# A Minibinder Against a DUF5655 Domain: Notes on the Interface

A phenylalanine in a surface loop, just after a glycine, was the most distinctive residue of this site: a large aromatic ring offered to whatever docked there. The target was a DUF5655 domain-containing protein from Bacteria, and the sequence used may be one domain of it. The binder was a 72-residue minibinder built of helices.

Target sequence: MSDSNATQTRLEIISDRTKDAHARIQQDFQSINPVVGLNRRMRNVGFPVDTITIDCLQTRRRIIILLNDETPETVQYQFAFKDKDPSSEFKTIQFNELTEQMLYDWIVSYFSSDKN

Starting binder sequence: MSREELYNKYLPVFRRVVKKGGGVAALRKYMSDEDLKDFLLELQRRLKDPKDLAAARKDAFIHFIRYFANNQ

The predicted pose of the binder on its target:
């Protein structure tokens, strides 16, 4: 990937995939209503990282997605909780593996015993 | 050890952890002085080795993720 990715940033791409997954979740499930957050504030404390969080308010579960400038070809993620610090270990996948369908599947499996 | 004494003890560590960003001053844009003290004292409880800057940055990274996500 080059610096000429002027039409969309990595954060915008993942945000769009997350929005698409969210829309399908809203169609398919009445009891799953995730809240998506985008945050660039890690940069204010010296980490070249953007975060996307997907929260289930009922279960207090959280999916964390990290986009690190130093490894632009990958995404780090963790299944965590809103009210606890995440663990120090994040799993890594290729950026293009984190599809809208994968995000959909994560939300369904982690936020639901399908009925809350 | 009092809250103020503990804060003053670990303030140099916190300054080094956030030096590459906007520093402690950047955090104060979003926090009162008391909120910053509470935040840094909670962080210090999670630092396994404050003399090891790399380990301290890793511990701080974990805590900052939750903090910024919860205070959007």
């Amino acid at each position: 990937m080059s610096d000429s990715n002027a039409t969309q940033t990595r954060l915008e791409i993942i945000s769009d995939r997350t929005k698409d997954a969210h829309a399908r979740i809203q169609q398919d499930f009445q009891s799953i209503n995730p809240v998506v957050g985008l945050n660039r504030r890690m940069r204010n404390v010296g980490f070249p990282v953007d975060t996307i969080t997907i929260d289930c308010l009922q279960t207090r579960r959280r999916i964390i997605i990290l986009l690190n400038d130093e490894t632009p070809e990958t995404v780090q993620y963790q299944f965590a909780f809103k009210d606890k610090d995440p663990s120090s270990e994040f799993k890594t996948i290729q950026f293009n593996e984190l599809t809208e369908q994968m995000l959909y599947d994560w939300i369904v499996s982690y936020f639901s015993s399908d009925k809350n | 050890m009092s809250r103020e004494e503990l804060y003053n003890k670990y303030l140099p560590v916190f300054r080094r952890v956030v030096k590459k960003g906007g520093g402690v001053a950047a955090l104060r844009k979003y926090m009162s002085d008391e909120d910053l003290k509470d935040f840094l004292l909670e962080l210090q409880r999670r630092l396994k080795d404050p003399k090891d800057l790399a380990a301290a940055r890793k511990d701080a990274f974990i805590h900052f993720i939750r903090y910024f996500a919860n205070n959007q």

Everything reported here about structure and binding came from computation; none of it was measured in a laboratory.

## The site and the starting binder

The loop phenylalanine was target Phe47. Around it lay target Met42 and Val45 on a helix, Ile64 and Leu66 on strands, and a second loop running from Lys82 to Phe90 with Asp85 and Pro86 in it. The site was therefore greasy in the middle and charged at one edge.

In the modelled complex, the binder's helix 4 did most of the work. Its Phe61, Phe64, Ile65 and Phe68 covered the greasy middle, while Ile62, His63 and Arg66 faced the Asp85 loop. This starting binder was the first baseline, and each candidate was compared with the baseline of its moment.

## The Asp85 loop

The first candidate carried K20D + G21L + I62W. Binder Lys20 and Gly21 only grazed the target near Gly46, while Ile62 on helix 4 lay against target Asp85, Pro86 and Ser88. Per the model, the three mutations together probably impaired recognition of the target, and the baseline stayed. Trp62 shifted to target Ser88 and Phe90, and the new residues at 20 and 21 found no lasting contact. Binder Arg46 and His63 also lost their contacts with Asp85. The bulk of tryptophan may have disturbed this edge, but the three mutations were not separated.

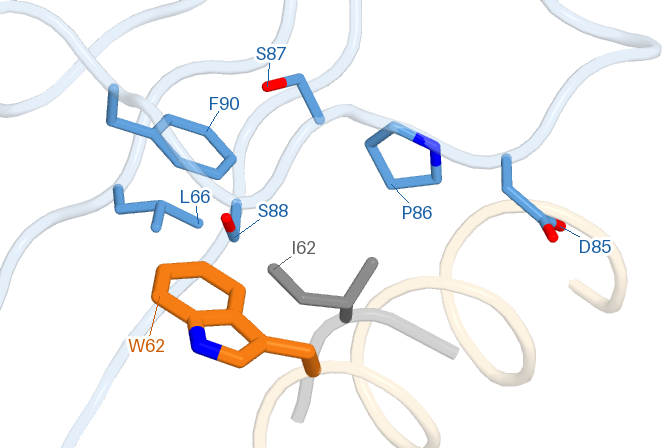
Close-up of I62W, with the old side chain gray, the new one orange and target residues Leu66, Asp85, Pro86, Ser87, Ser88 and Phe90 blue. These views use one predicted model apiece and draw its polar contacts as dashes; the text counts only contacts that most of the models share.

The next candidate was H63F + R66N, both on helix 4. Binder His63 hydrogen-bonded to target Asp85; Arg66 formed a salt bridge with the same residue and also lay against target Lys84. Given this pair, the binder would likely bind the target far better, and both mutations entered the baseline. Phe63 made no steady contact, while Asn66 hydrogen-bonded to Asp85 and rested on Pro86. Removing a positive charge from beside target Lys84 may have helped, though the pair gives no way to divide the credit.

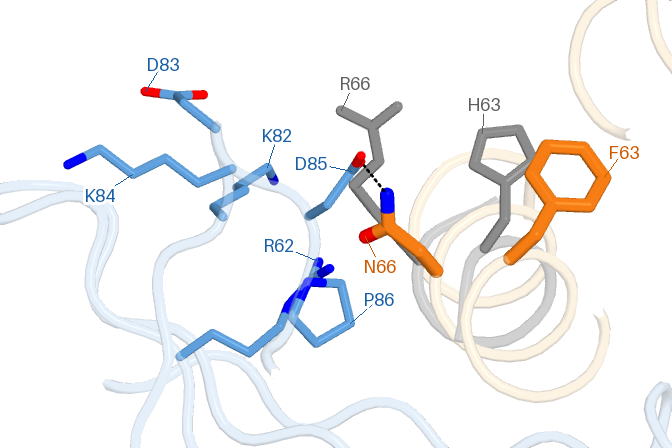
Close-up of H63F and R66N, with target residues Arg62, Lys82, Asp83, Lys84, Asp85 and Pro86.

D52E followed, a lone mutation at a helix 4 position that did not touch the target. As a result of D52E, predicted affinity toward the target was gained, and Glu52 joined the baseline. It still touched nothing on the target. Elsewhere, binder Arg28 now formed a salt bridge with target Asp85, Leu41 reached Val45 and Ala60 reached Phe47, while Val18, Leu27 and Tyr30 lost their contacts. The charge was unchanged and the side chain only slightly longer, so any benefit was indirect, and the contacts do not explain how it arose.

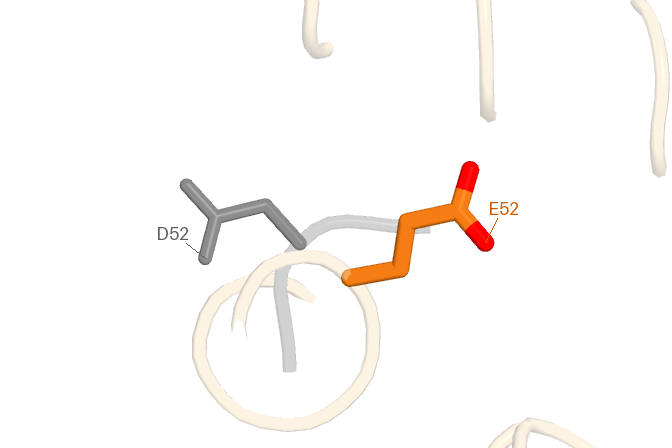
Close-up of D52E, where no target residue is close enough to be drawn.

## Helices 2 and 3, and the Phe47 loop

R28T + F64S came next. Binder Arg28, on helix 2, held its salt bridge with target Asp85; Phe64, on helix 4, covered target Met42 and Val45. Per the model, this pair probably impaired recognition of the target severely, and the baseline stayed. Thr28 made no steady contact, and Ser64 merely brushed the residues its predecessor had covered. A charge partner and an aromatic ring were lost at once, which plausibly explains the drop without saying which mattered more.

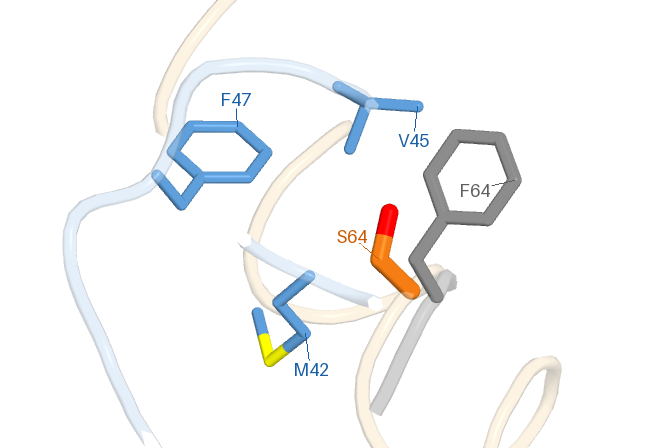
Close-up of F64S, with target residues Met42, Val45 and Phe47.

Three neighbours on helix 3 changed in the next candidate, Q44M + R45K + R46E. Binder Gln44 lightly touched target Val45, and the two arginines had no steady contact. Given these mutations, the binder would likely bind the target no differently, so the baseline was kept. Met44 now lay against target Phe47, while Lys45 and Glu46 remained clear of the target. The added greasy contact brought no visible net benefit, and the contacts do not say why.

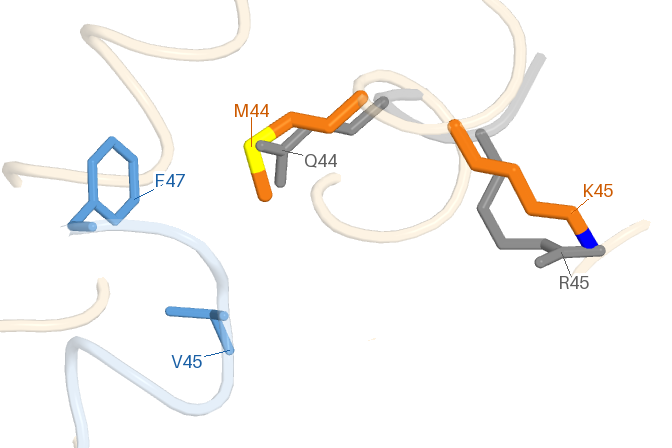
Close-up of Q44M and R45K, with target residues Val45 and Phe47.

R57L tested helix 4 where it met the Phe47 loop. Binder Arg57 lay against target Phe47 and its side chain hydrogen-bonded to the backbone of Gly46. As a result of R57L, predicted affinity toward the target was neither gained nor lost, and Arg57 stayed. Leu57 kept the contact with Phe47 but not the hydrogen bond. Greasy contact with the ring may have made up for the missing polar one.

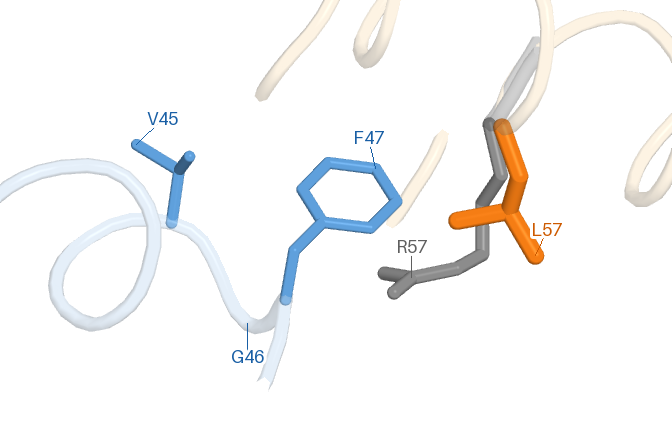
Close-up of R57L, with target residues Val45, Gly46 and Phe47.

## The face of helix 4

The next candidate combined A60Q + I65V + Q72A. Binder Ala60 sat against target Phe47; Ile65 touched target Met42, Ile64, Leu66, Pro86 and Phe90; Gln72, at the chain's end, grazed the Asn39 region. Per the model, the trio probably impaired recognition of the target severely, and none of it was kept. Gln60 lost Phe47, Val65 kept only Met42, and Arg28's salt bridge with Asp85 disappeared. Valine's smaller side chain could account for the thinner contact at 65, but the overall loss belonged to the set.

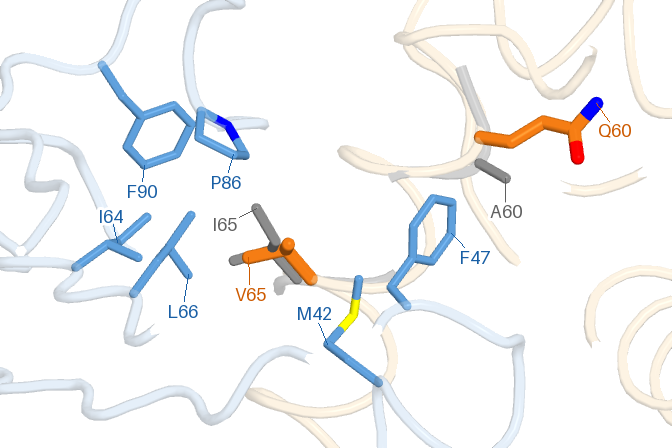
Close-up of A60Q and I65V, with target residues Met42, Phe47, Ile64, Leu66, Pro86 and Phe90.

R28L examined the helix 2 arginine alone. Binder Arg28 lay against target Asp85 and paired with its charge. Given R28L, the binder would likely bind the target far worse, so the baseline stood. Leu28 made no steady contact, and Ala60 also lost Phe47. Leucine has no charge to offer an aspartate, the likeliest reason for the fall.

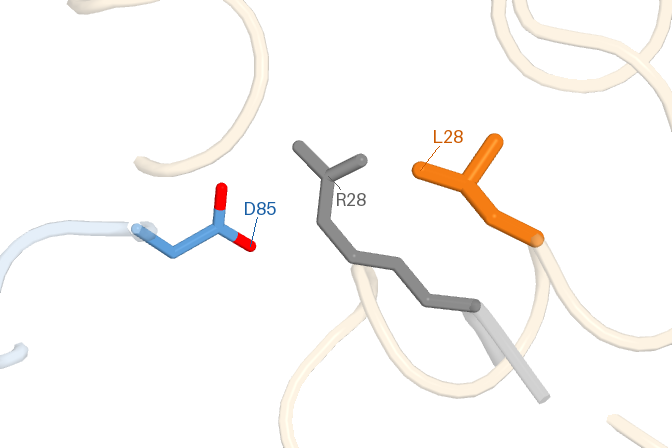
Close-up of R28L, with target residue Asp85.

F64M, again a single mutation, replaced the ring that covered target Met42 and Val45. As a result of F64M, much predicted affinity toward the target was lost, and Phe64 stayed. Met64 held Met42 but dropped Val45, and Arg28's salt bridge was lost too. Methionine is greasy but not aromatic, which suggests that this spot wanted a ring and not merely an oily chain.

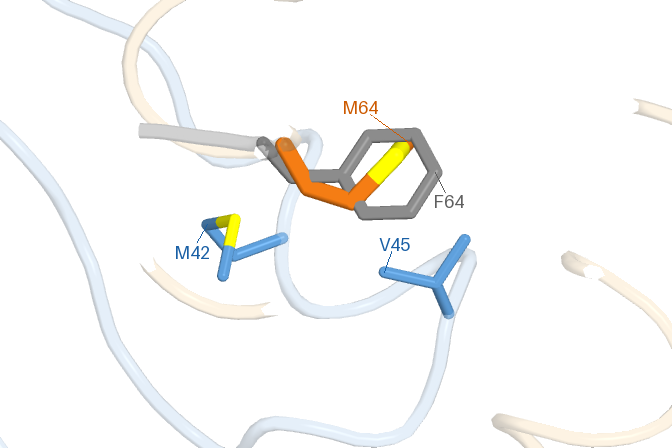
Close-up of F64M, with target residues Met42 and Val45.

I62K returned to the Asp85 loop. Binder Ile62 lay against target Asp85, Pro86 and Ser88. Per the model, I62K probably impaired recognition of the target, and the baseline was unchanged. Lys62 kept Pro86 and Ser88 and even hydrogen-bonded to Ser88, but no longer rested on Asp85. A charged chain may simply have suited the proline surface less well than a greasy one.

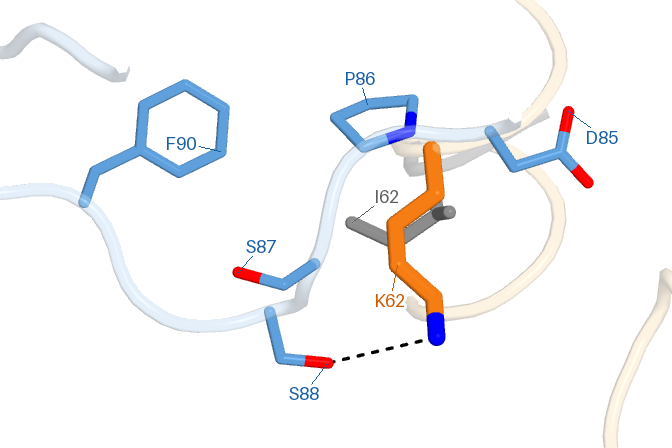
Close-up of I62K, with target residues Asp85, Pro86, Ser87, Ser88 and Phe90.

I65M + F68Y + N71Q touched the lower half of the helix and the loop after it. Binder Ile65 had its wide greasy contact, Phe68 covered target Arg41, Met42 and Val45, and the backbone of Asn71 hydrogen-bonded to Arg41. Given all three, the binder would likely bind the target far worse, and the baseline held. Met65 and Tyr68 touched the same target residues as before, while Gln71 lost its hydrogen bond. The contacts explain little of so large a drop, and the mutations were not separated.

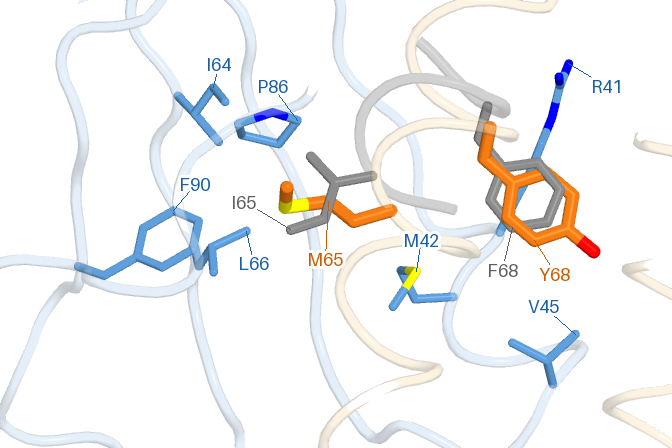
Close-up of I65M and F68Y, with target residues Arg41, Met42, Val45, Ile64, Leu66, Pro86 and Phe90.

K58R + A60D was next. Binder Lys58 grazed target Ser88, and Ala60 sat against target Phe47. As a result of this pair, much predicted affinity toward the target was lost, and neither mutation was carried forward. Arg58 and Asp60 made no steady contact, and the salt bridge from Arg28 to Asp85 was missing again. A charged aspartate was probably a poor neighbour for the Phe47 ring, though K58R came with it.

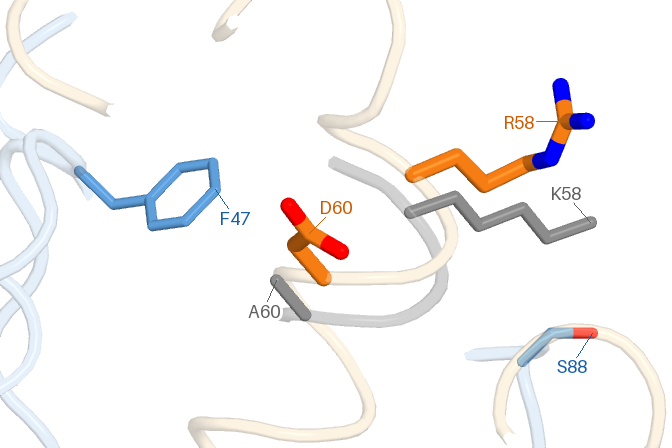
Close-up of K58R and A60D, with target residues Phe47 and Ser88.

## The end of helix 4

R46N + N66S paired an idle helix 3 position with a busy one. Binder Arg46 had no steady contact; the Asn66 side chain hydrogen-bonded to target Arg62 and to the backbone of Phe81 and Lys84. Per the model, the pair probably left recognition of the target intact, and the baseline was kept. Asn46 stayed idle, Ser66 only skimmed the loop, and binder Asn70 lost its hydrogen bond to the backbone of Lys82. Why so many lost hydrogen bonds cost so little is not clear from the contacts.

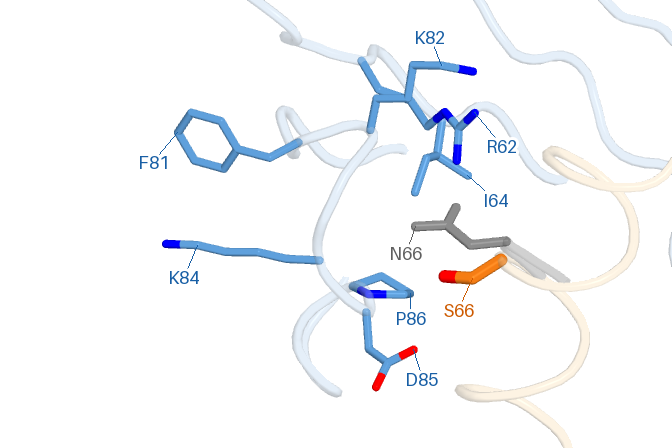
Close-up of N66S, with target residues Arg62, Ile64, Phe81, Lys82, Lys84, Asp85 and Pro86.

L41A + F64T + F68M trimmed three greasy residues. Binder Leu41, on helix 3, touched target Val45; Phe64 covered Met42 and Val45; Phe68 covered Arg41, Met42 and Val45. Given these mutations, the binder would likely bind the target far worse, and the baseline remained. The model settled on no dependable arrangement of the complex, so new contacts could not be read. Losing two aromatic rings and a leucine's bulk together may have left too little greasy surface.

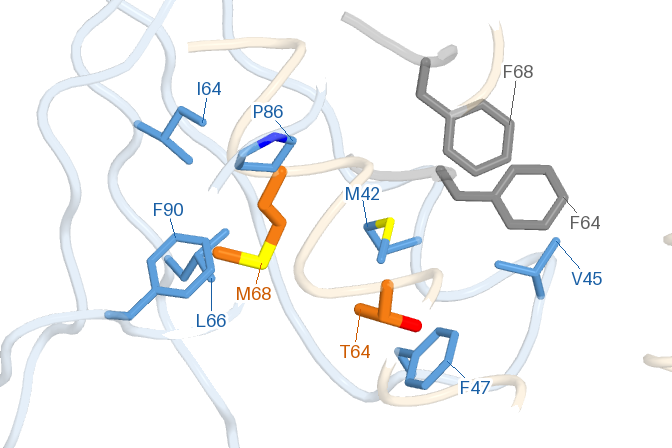
Close-up of F64T and F68M, laid onto the earlier design's pose, with target residues Met42, Val45, Phe47, Ile64, Leu66, Pro86 and Phe90.

R28K + A69I came after it. Binder Arg28 held target Asp85, and Ala69 brushed target Asn39, Thr53 and Arg62. As a result of the pair, much predicted affinity toward the target was lost, and the baseline stayed. Ile69 gained contact with Thr53, Arg62 and Ile64, but Lys28 made no steady contact despite its positive charge. The bulkier residue at 69 may also have disturbed the fit, so the loss cannot be assigned to either mutation.

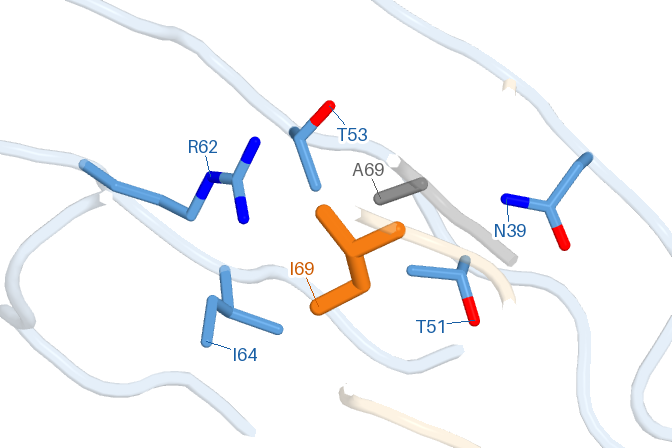
Close-up of A69I, with target residues Asn39, Thr51, Thr53, Arg62 and Ile64.

L40F + A55E + F68V followed. Binder Leu40 and Ala55 had no steady contact with the target, while Phe68 covered target Arg41, Met42 and Val45. Per the model, the three together probably enhanced recognition of the target, and all entered the baseline. Phe40 and Glu55 still touched nothing. Val68 kept Arg41 and Met42, its backbone hydrogen-bonded to Arg41, and binder Gln44 hydrogen-bonded to the backbone of Val45. The smaller valine may have allowed a closer fit, but the mutations were never tried apart.

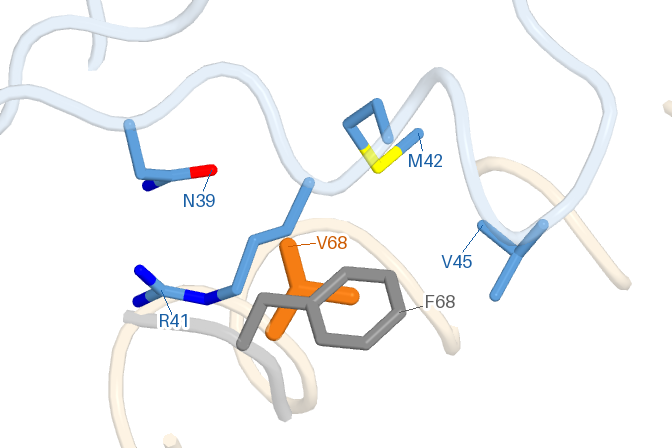
Close-up of F68V, with target residues Asn39, Arg41, Met42 and Val45.

A60V changed one small residue, binder Ala60, which now only grazed target Phe47. Given A60V, the binder would likely bind the target far worse, and Ala60 stayed. Val60 actually gained a firm contact with Phe47, while Asn66 lost its hydrogen bond to the backbone of Lys82. More contact did not mean better predicted binding; perhaps there was too little room for the extra bulk.

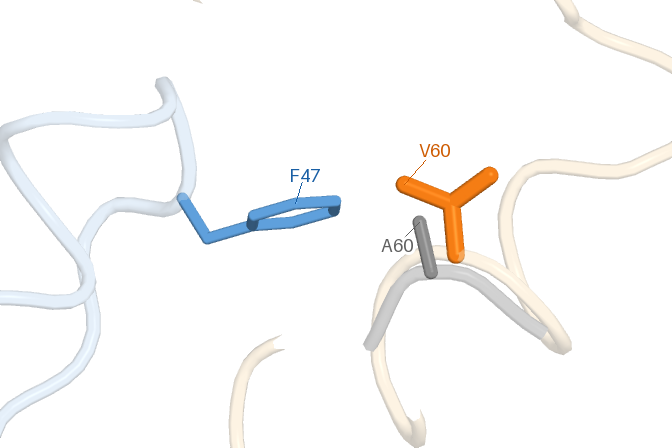
Close-up of A60V, with target residue Phe47.

The last baseline was therefore the overall best, predicted to bind far better than the starting binder. It carried L40F + D52E + A55E + H63F + R66N + F68V.

Final binder sequence: MSREELYNKYLPVFRRVVKKGGGVAALRKYMSDEDLKDFFLELQRRLKDPKELAEARKDAFIFFINYVANNQ

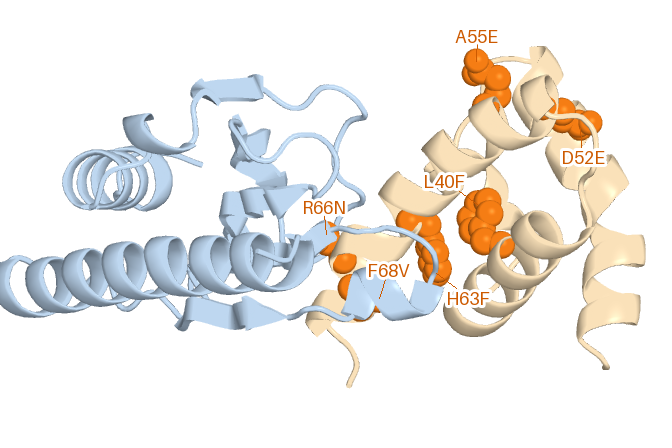
The whole final complex, with the target pale blue, the binder pale orange and the side chains that differ from the start shown as orange spheres.

## What this target wants from a binder

The predictions favored an aromatic ring at binder position 64, over target Met42 and Val45. Methionine alone was far worse there, and serine and threonine fared no better in combinations. They also favored arginine at 28, facing target Asp85: leucine alone was far worse, as were threonine and lysine alongside other mutations.

Position 60, beside target Phe47, favored a residue as small as alanine. Valine alone was far worse, and glutamine and aspartate failed in company, so filling this spot is best avoided. At 62, against target Pro86, isoleucine was preferred to lysine; tryptophan also did worse, though only with two other changes. Isoleucine at 65 looked worth keeping, but its valine and methionine replacements were never isolated.

Other lessons are looser. Valine at 68 belonged to an improved set, whereas tyrosine and methionine belonged to far worse ones. Asparagine at 66 arrived with a large gain shared with Phe63, yet serine there, paired with R46N, cost nothing visible. Positions 44, 45, 46 and 57 tolerated the changes tried. Glutamate at 52 helped without touching the target, a reminder that contacts alone do not account for every prediction.